Scientist: A phenylalanine sits among the hydrophobic side chains of this site, where a helix meets the strands of the target, a DsrH-like protein from Acinetobacter.

The target sequence is: MNRTLYLVQCCSSSTQNILAKLKQIYSDHDHVVFLGESVATLNQADLAPFSQRYCLETEQVLLNPDLVSTLTLLNYAQFADLVLQFERCISLK

The starting minibinder, 85 residues long, is: SEALYRELRERVKAVFAALKAAGHPDEAVRLVRMFAFVRREAEERGGEPFYNSSLEESYPYREVFDLIDRLAEEHPAAKAALARL

The two are predicted to dock like this:
């Protein structure tokens, strides 16, 4: 089964709609990186459907401190490595 | 199209590896970042397209291909890697 890397790069007002769509198609093989304004709106319930989830270290300040231990932080080099591990990378905006 | 995306991905992988090995990791990472946000055709999963991003950090295919060509002009290792594809 092919796996997908999802990039959630949307404004705060769109985040709920994007997560609802992602929940419908996300499988346990897939990974998701939360980027930009979407990071600032996340709570634990938002993350629960997405077992393999990431945030950039440079955007950690946007993240609710309670969530930091619940996802993987990436520097840009690790982000690049992650992107290239997947045959498909889909940006959700 | 999927074929174009796969072609771009293979070029990005080759240049990324070559630039890292040649001591240019920042340029290698920038290439992959632009590739990660390339504007793909609308994709239907469950009947809903995921394409339709705002103009925030997204790049047409042409712009990513142009960056690859520029890197090949500037870096012999990148040019050699592309020649092997």

How do they fit together?

Colleague: The structures and every change in binding here are predictions, not measurements. That phenylalanine is target Phe79. Binder helix 2 lays Val29, Val32, Phe35, Ala36 and Phe37 across the surface around it. From helix 1, Tyr5 and Arg9 hydrogen-bond to the target backbone, Lys13 and Phe16 rest on target Leu84, and Lys20 pairs with target Asp81.

Scientist: What does R39D/E56G do to the binder?

Colleague: The predicted effect is strongly positive, and this candidate becomes the template. Both are loop positions. Residue 39 has no lasting target contact either way, while Gly56 still brushes target Gln9 but no longer Lys93. The binder shifts, its Glu57 gaining a backbone hydrogen bond to target Gln9 as its Lys13 eases off Leu84. Glycine may let the loop settle differently, but neither mutation is isolated.

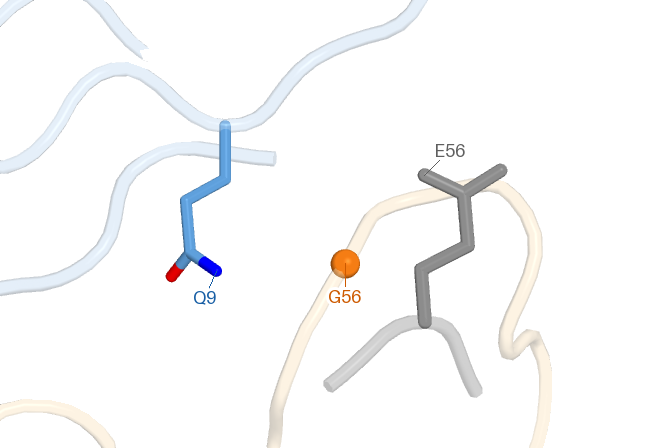
E56G near target Gln9, with the old side chain gray, the new one orange and target residues blue. Only one of the repeated predictions is pictured each time, with dashes for its possible hydrogen bonds; some don't hold up in repeat predictions, and the text doesn't count them.

Scientist: And P25L, in helix 2?

Colleague: It is predicted to be deleterious, so proline stays. Neither residue holds a contact with the target, so the interface offers no explanation.

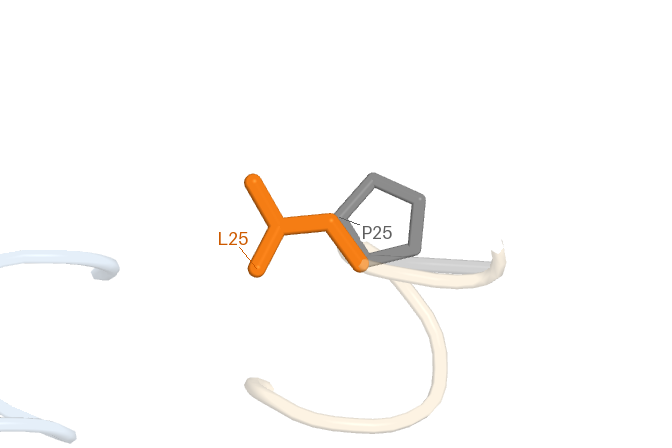
P25L, with no target residue near enough to draw.

Scientist: What about F35Y/F37L/R40A?

Colleague: A large negative effect is predicted, and the template stands. In the template, Phe35 lies against target Val83, Phe37 nestles among target Leu7, Gln9, Leu35 and Phe79, and loop residue Arg40 skims target Arg88, Cys89 and Ile90. The candidate cannot be placed reliably. Leucine may underfill the space around Phe37, though any of these mutations could contribute.

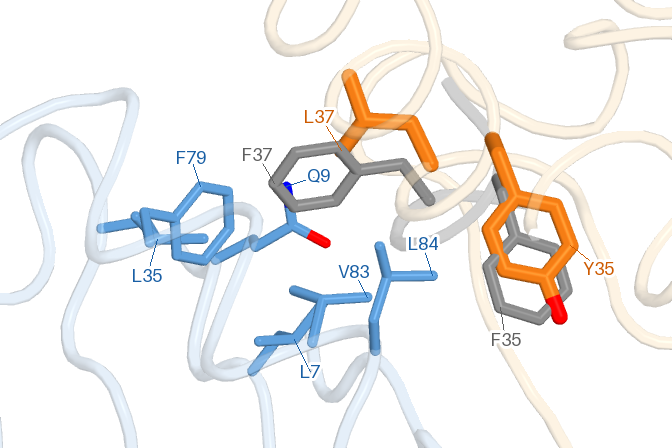
F37L and F35Y with target Leu7, Gln9, Leu35, Phe79, Val83 and Leu84.

Scientist: How does L31I/L55D fare?

Colleague: It is predicted to be neutral and is not kept. Position 31, in helix 2, stays clear of the target. In the loop, Asp55 gives up leucine's packing against target Cys10, Cys11 and Lys93, while binder Phe50 and Asn52 pick up contacts with Lys93, perhaps compensating.

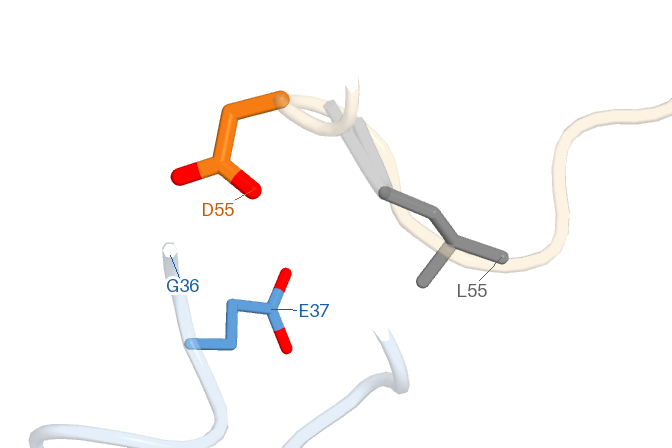
L55D near target Gly36 and Glu37, with the old binder laid onto the new pose.

Scientist: What happens with F16R/R40Q/F50E?

Colleague: The predicted effect is negative, leaving the template unchanged. Arg16 keeps target Leu84, loses Ala80 and forms a salt bridge with Asp81, but binder Lys20 loses its own. Likewise, Gln40 bonds to the backbone of target Cys89 while binder Tyr5 lets go of Cys89 and Arg88. Loop position 50 remains unengaged. The new polar contacts seem to replace existing ones rather than add to them.

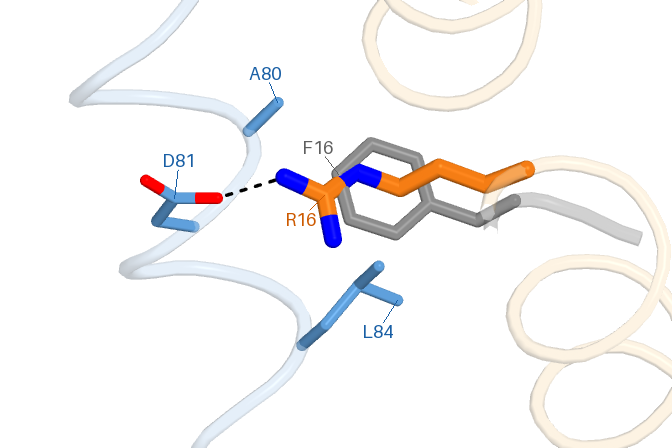
F16R with target Ala80, Asp81 and Leu84.

Scientist: And R9P/K13E/R33E?

Colleague: That is predicted to be highly deleterious and is set aside, with no dependable model of the complex. In the template, Arg9 bonds to the backbone of target Leu84 and Phe86, Lys13 grazes Leu84, and Arg33 in helix 2 leans on target Tyr76. Proline cannot donate those bonds and may distort helix 1, and the glutamates may be unwelcome near target Asp81 and Glu87.

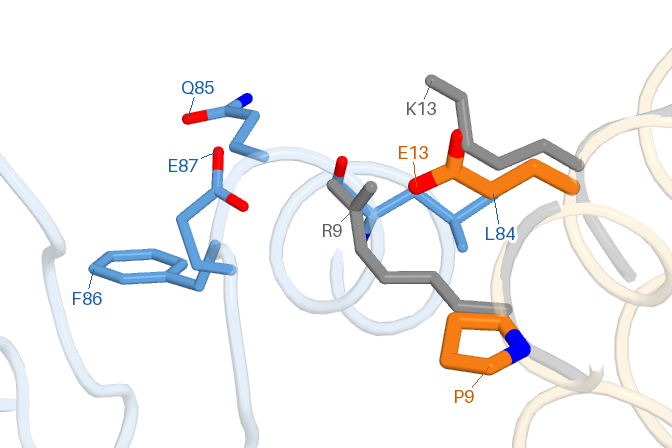
R9P and K13E laid onto the earlier pose, beside target Leu84, Gln85, Phe86 and Glu87.

Scientist: What comes of R6E/L85Q?

Colleague: Essentially no change is predicted, and neither is adopted. Glu6 in helix 1 just reaches target Glu87, where arginine has no steady contact in this template. The binder's terminal residue stays off the interface.

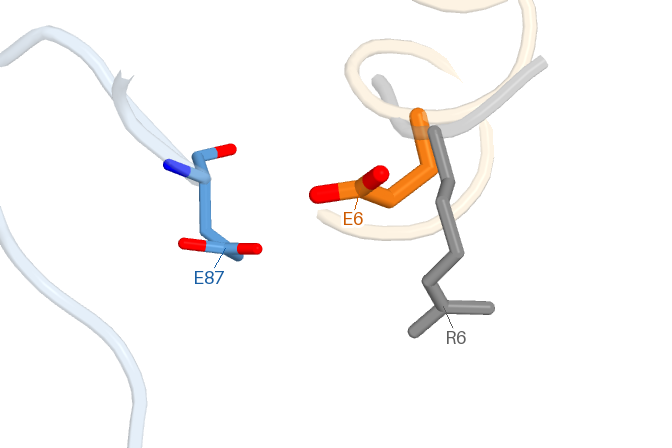
R6E beside target Glu87.

Scientist: What about E57K alone?

Colleague: Its predicted effect is strongly negative, so the template keeps Glu57. The backbone hydrogen bond to target Gln9 disappears, and lysine finds no replacement. The charge reversal may alter how this loop sits.

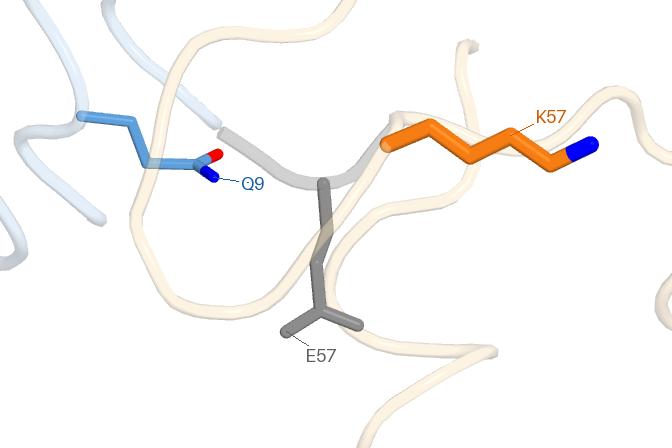
E57K beside target Gln9.

Scientist: How about F37D/G56N/S58Q?

Colleague: This candidate is predicted to be severely deleterious and is dropped. Its placement is uncertain, but aspartate would put a charge into the largely hydrophobic pocket that holds binder Phe37, which is usually costly. The loop mutations could also matter, since Gly56 lies by target Gln9 and Ser58 hydrogen-bonds to target Lys93.

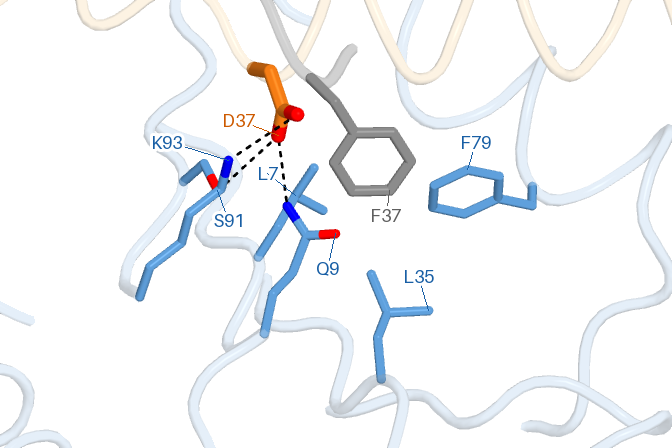
F37D with target Leu7, Gln9, Leu35, Phe79, Ser91 and Lys93.

Scientist: And A18V/V32A?

Colleague: The prediction is a large negative effect, so the template holds. Binder Val32 spans target Ala80, Val83 and Leu84, whereas alanine reaches only Ala80, although binder Phe35 now meets Leu84. Lost hydrophobic packing is the likely cause. Position 18 in helix 1 contacts nothing on the target, but an effect on the fold cannot be excluded.

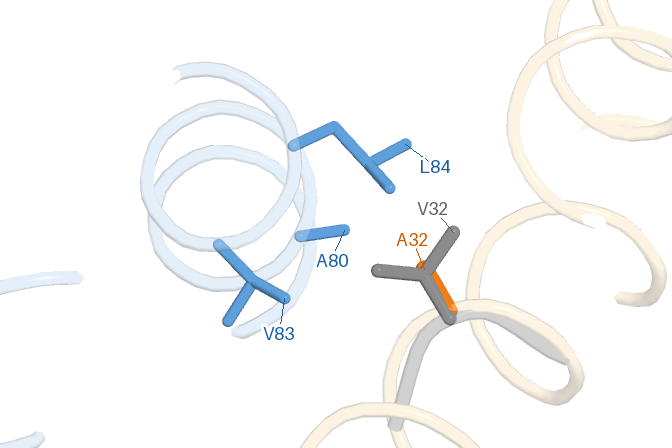
V32A with target Ala80, Val83 and Leu84.

Scientist: What does Y5W/R33F/L55S do?

Colleague: It is predicted to be beneficial and becomes the template. Trp5 trades tyrosine's hydrogen bond for broader packing over target Glu87, Arg88 and Cys89. Phe33 keeps target Tyr76 and adds Phe79, while Ser55 gives up leucine's contacts. Wider aromatic coverage plausibly helps, though the credit cannot be divided.

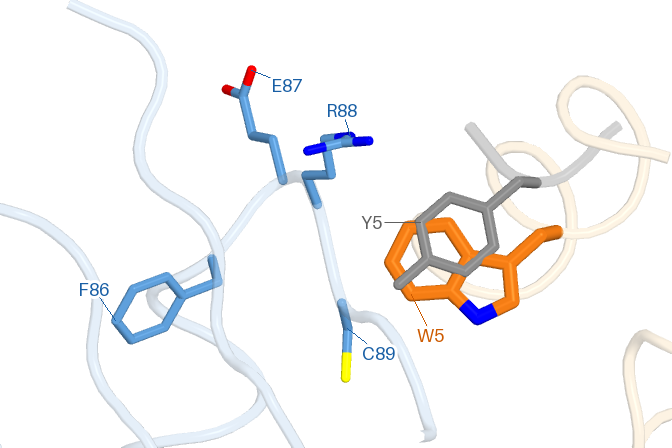
Y5W with target Phe86, Glu87, Arg88 and Cys89.

Scientist: And F16M/V32D/A36L?

Colleague: The predicted effect is strongly negative, with no trustworthy bound arrangement, and nothing carries forward. All three binder positions normally press on the target helix, with Ala36 against its Phe79 and Val83. Asp32 would probably bury a charge, and Leu36 may be too bulky.

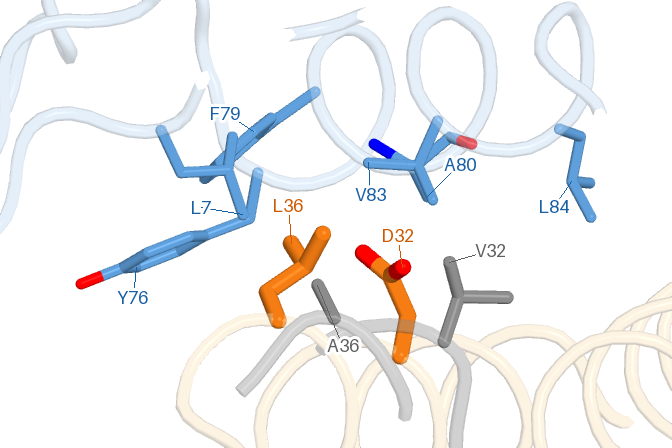
A36L and V32D with target Leu7, Tyr76, Phe79, Ala80, Val83 and Leu84.

Scientist: What about E57Y?

Colleague: A positive effect is predicted, and Tyr57 joins the template. Both glutamate and tyrosine only brush target Gln9 in this background, so the contacts leave the gain unexplained.

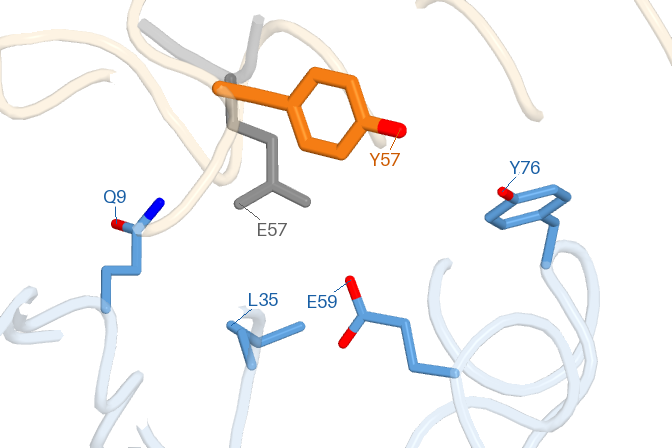
E57Y with target Gln9, Leu35, Glu59 and Tyr76.

Scientist: How does F16M/R40V/S54R fare?

Colleague: It is predicted to be very deleterious and is not retained. Met16 holds target Leu84 but loses Ala80. Val40 lacks the hydrogen bond that Arg40 now makes to the backbone of target Cys89, and loop residue 54 leaves target Glu37. A new salt bridge from binder Asp39 to target Lys93 apparently cannot offset these losses.

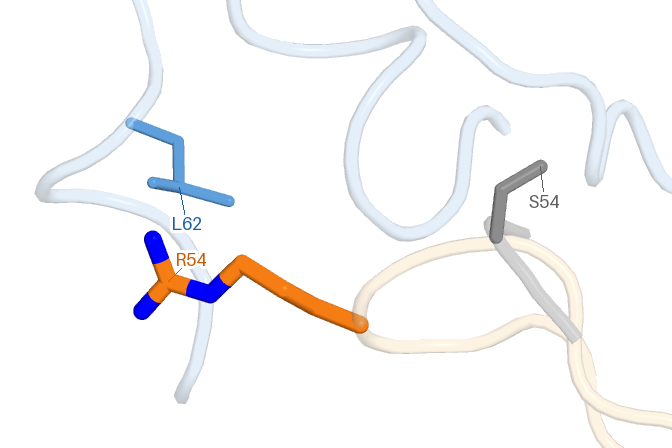
S54R near target Leu62, with the old binder laid onto the new pose.

Scientist: And F16Y by itself?

Colleague: The prediction is neutral, so Phe16 stays. Tyrosine preserves the packing on target Ala80 and Leu84 and adds a hydrogen bond to Asp81, while binder Ser54 and Ser55 gain bonds around target Gln9. Such bonds may only repay the cost of displacing water.

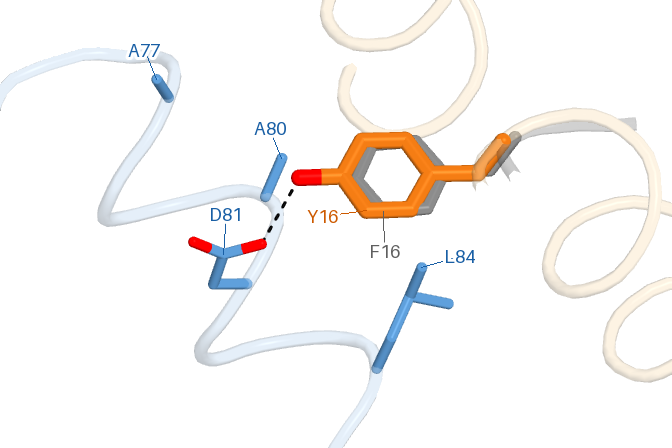
F16Y with target Ala77, Ala80, Asp81 and Leu84.

Scientist: What happens with F16V/F37W?

Colleague: A strongly deleterious effect is predicted, and the template remains. No reliable pose emerges. Valine may be too short to cover target Ala80 and Leu84, and tryptophan too large for the pocket beside target Phe79.

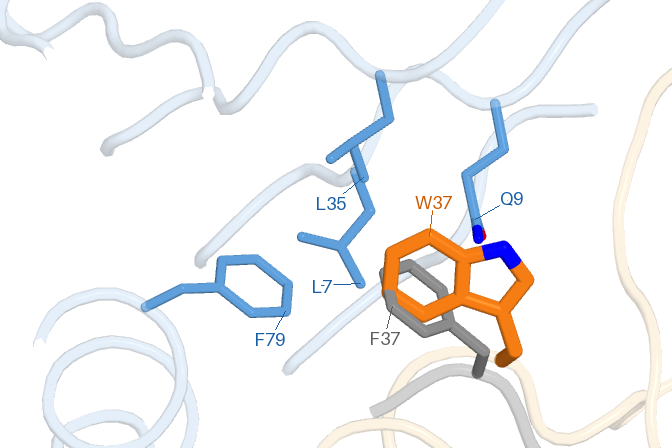
F37W with target Leu7, Gln9, Leu35 and Phe79.

Scientist: And A36V/F37Y?

Colleague: Here too the predicted effect is large and negative, and the pair is dropped. Val36 retains target Phe79 and Val83 and adds a backbone hydrogen bond to Gln9. Tyr37, however, loses target Leu7 and Phe79 and merely skims Gln9, Leu35 and Gly36. Its hydroxyl, or the extra bulk next door, may keep the ring from seating.

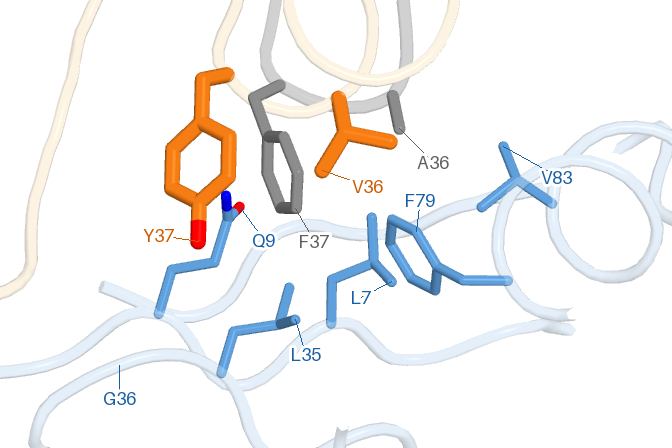
A36V and F37Y with target Leu7, Gln9, Leu35, Gly36, Phe79 and Val83.

Scientist: What comes of R6H/Y57W?

Colleague: It is predicted to be neutral and is not taken up. His6 loses the bond that Arg6 now makes to the backbone of target Glu87. Trp57 gains a backbone hydrogen bond to target Gln9 and rests on target Leu56. The changes may cancel, or each may matter little.

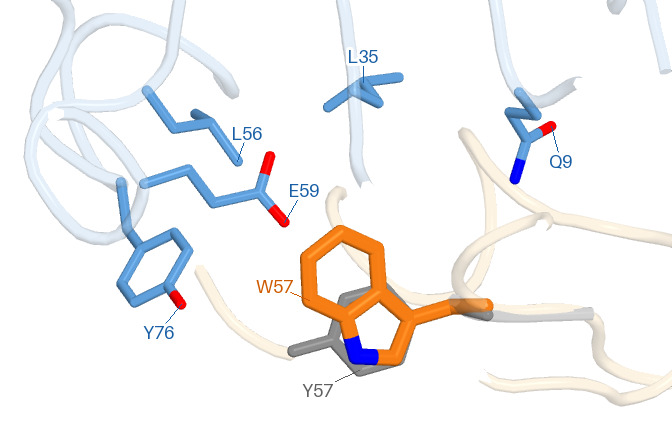
Y57W with target Gln9, Leu35, Leu56, Glu59 and Tyr76.

Scientist: What about Y57V?

Colleague: Valine is predicted to be highly deleterious, so Tyr57 stays. Only a glancing contact with target Gln9 is lost, too little to explain the effect. A short, branched side chain may suit this loop poorly.

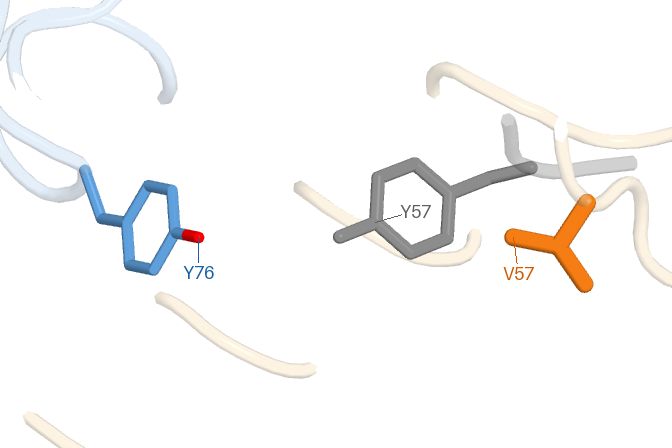
Y57V near target Tyr76.

Scientist: Which candidate ranks highest overall?

Colleague: The one carrying Y5W/R33F/R39D/L55S/E56G/E57Y, which has a confidently modelled interface and far better predicted binding than the start.

Its sequence is: SEALWRELRERVKAVFAALKAAGHPDEAVRLVFMFAFVDREAEERGGEPFYNSSSGYSYPYREVFDLIDRLAEEHPAAKAALARL

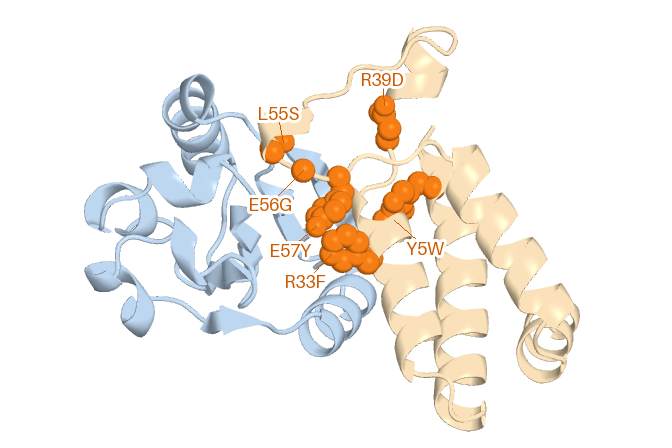
The final complex, with the target pale blue, the binder pale orange and side chains that differ from the start as orange spheres.

Scientist: So what does this target want from a binder?

Colleague: The predictions favor a closely fitted hydrophobic center. Binder Phe37 fills the pocket by target Leu7, Leu35 and Phe79, with a small Ala36 beside it. Binder Val32 and either phenylalanine or tyrosine at 16 cover target Ala80 and Leu84, and aromatics at 5 and 33 extend the packing. At the rim, binder Arg9 and Arg40 bond to the target backbone, and Lys20 pairs with target Asp81. In the binder's loop, the predictions favor Asp39 together with Gly56, and tyrosine or tryptophan at 57.

They disfavor lysine or valine at 57 and leucine at 25. They also disfavor charge or altered size at 32 and 37, extra bulk at 36 and proline at 9, although those lessons rest on combined mutations.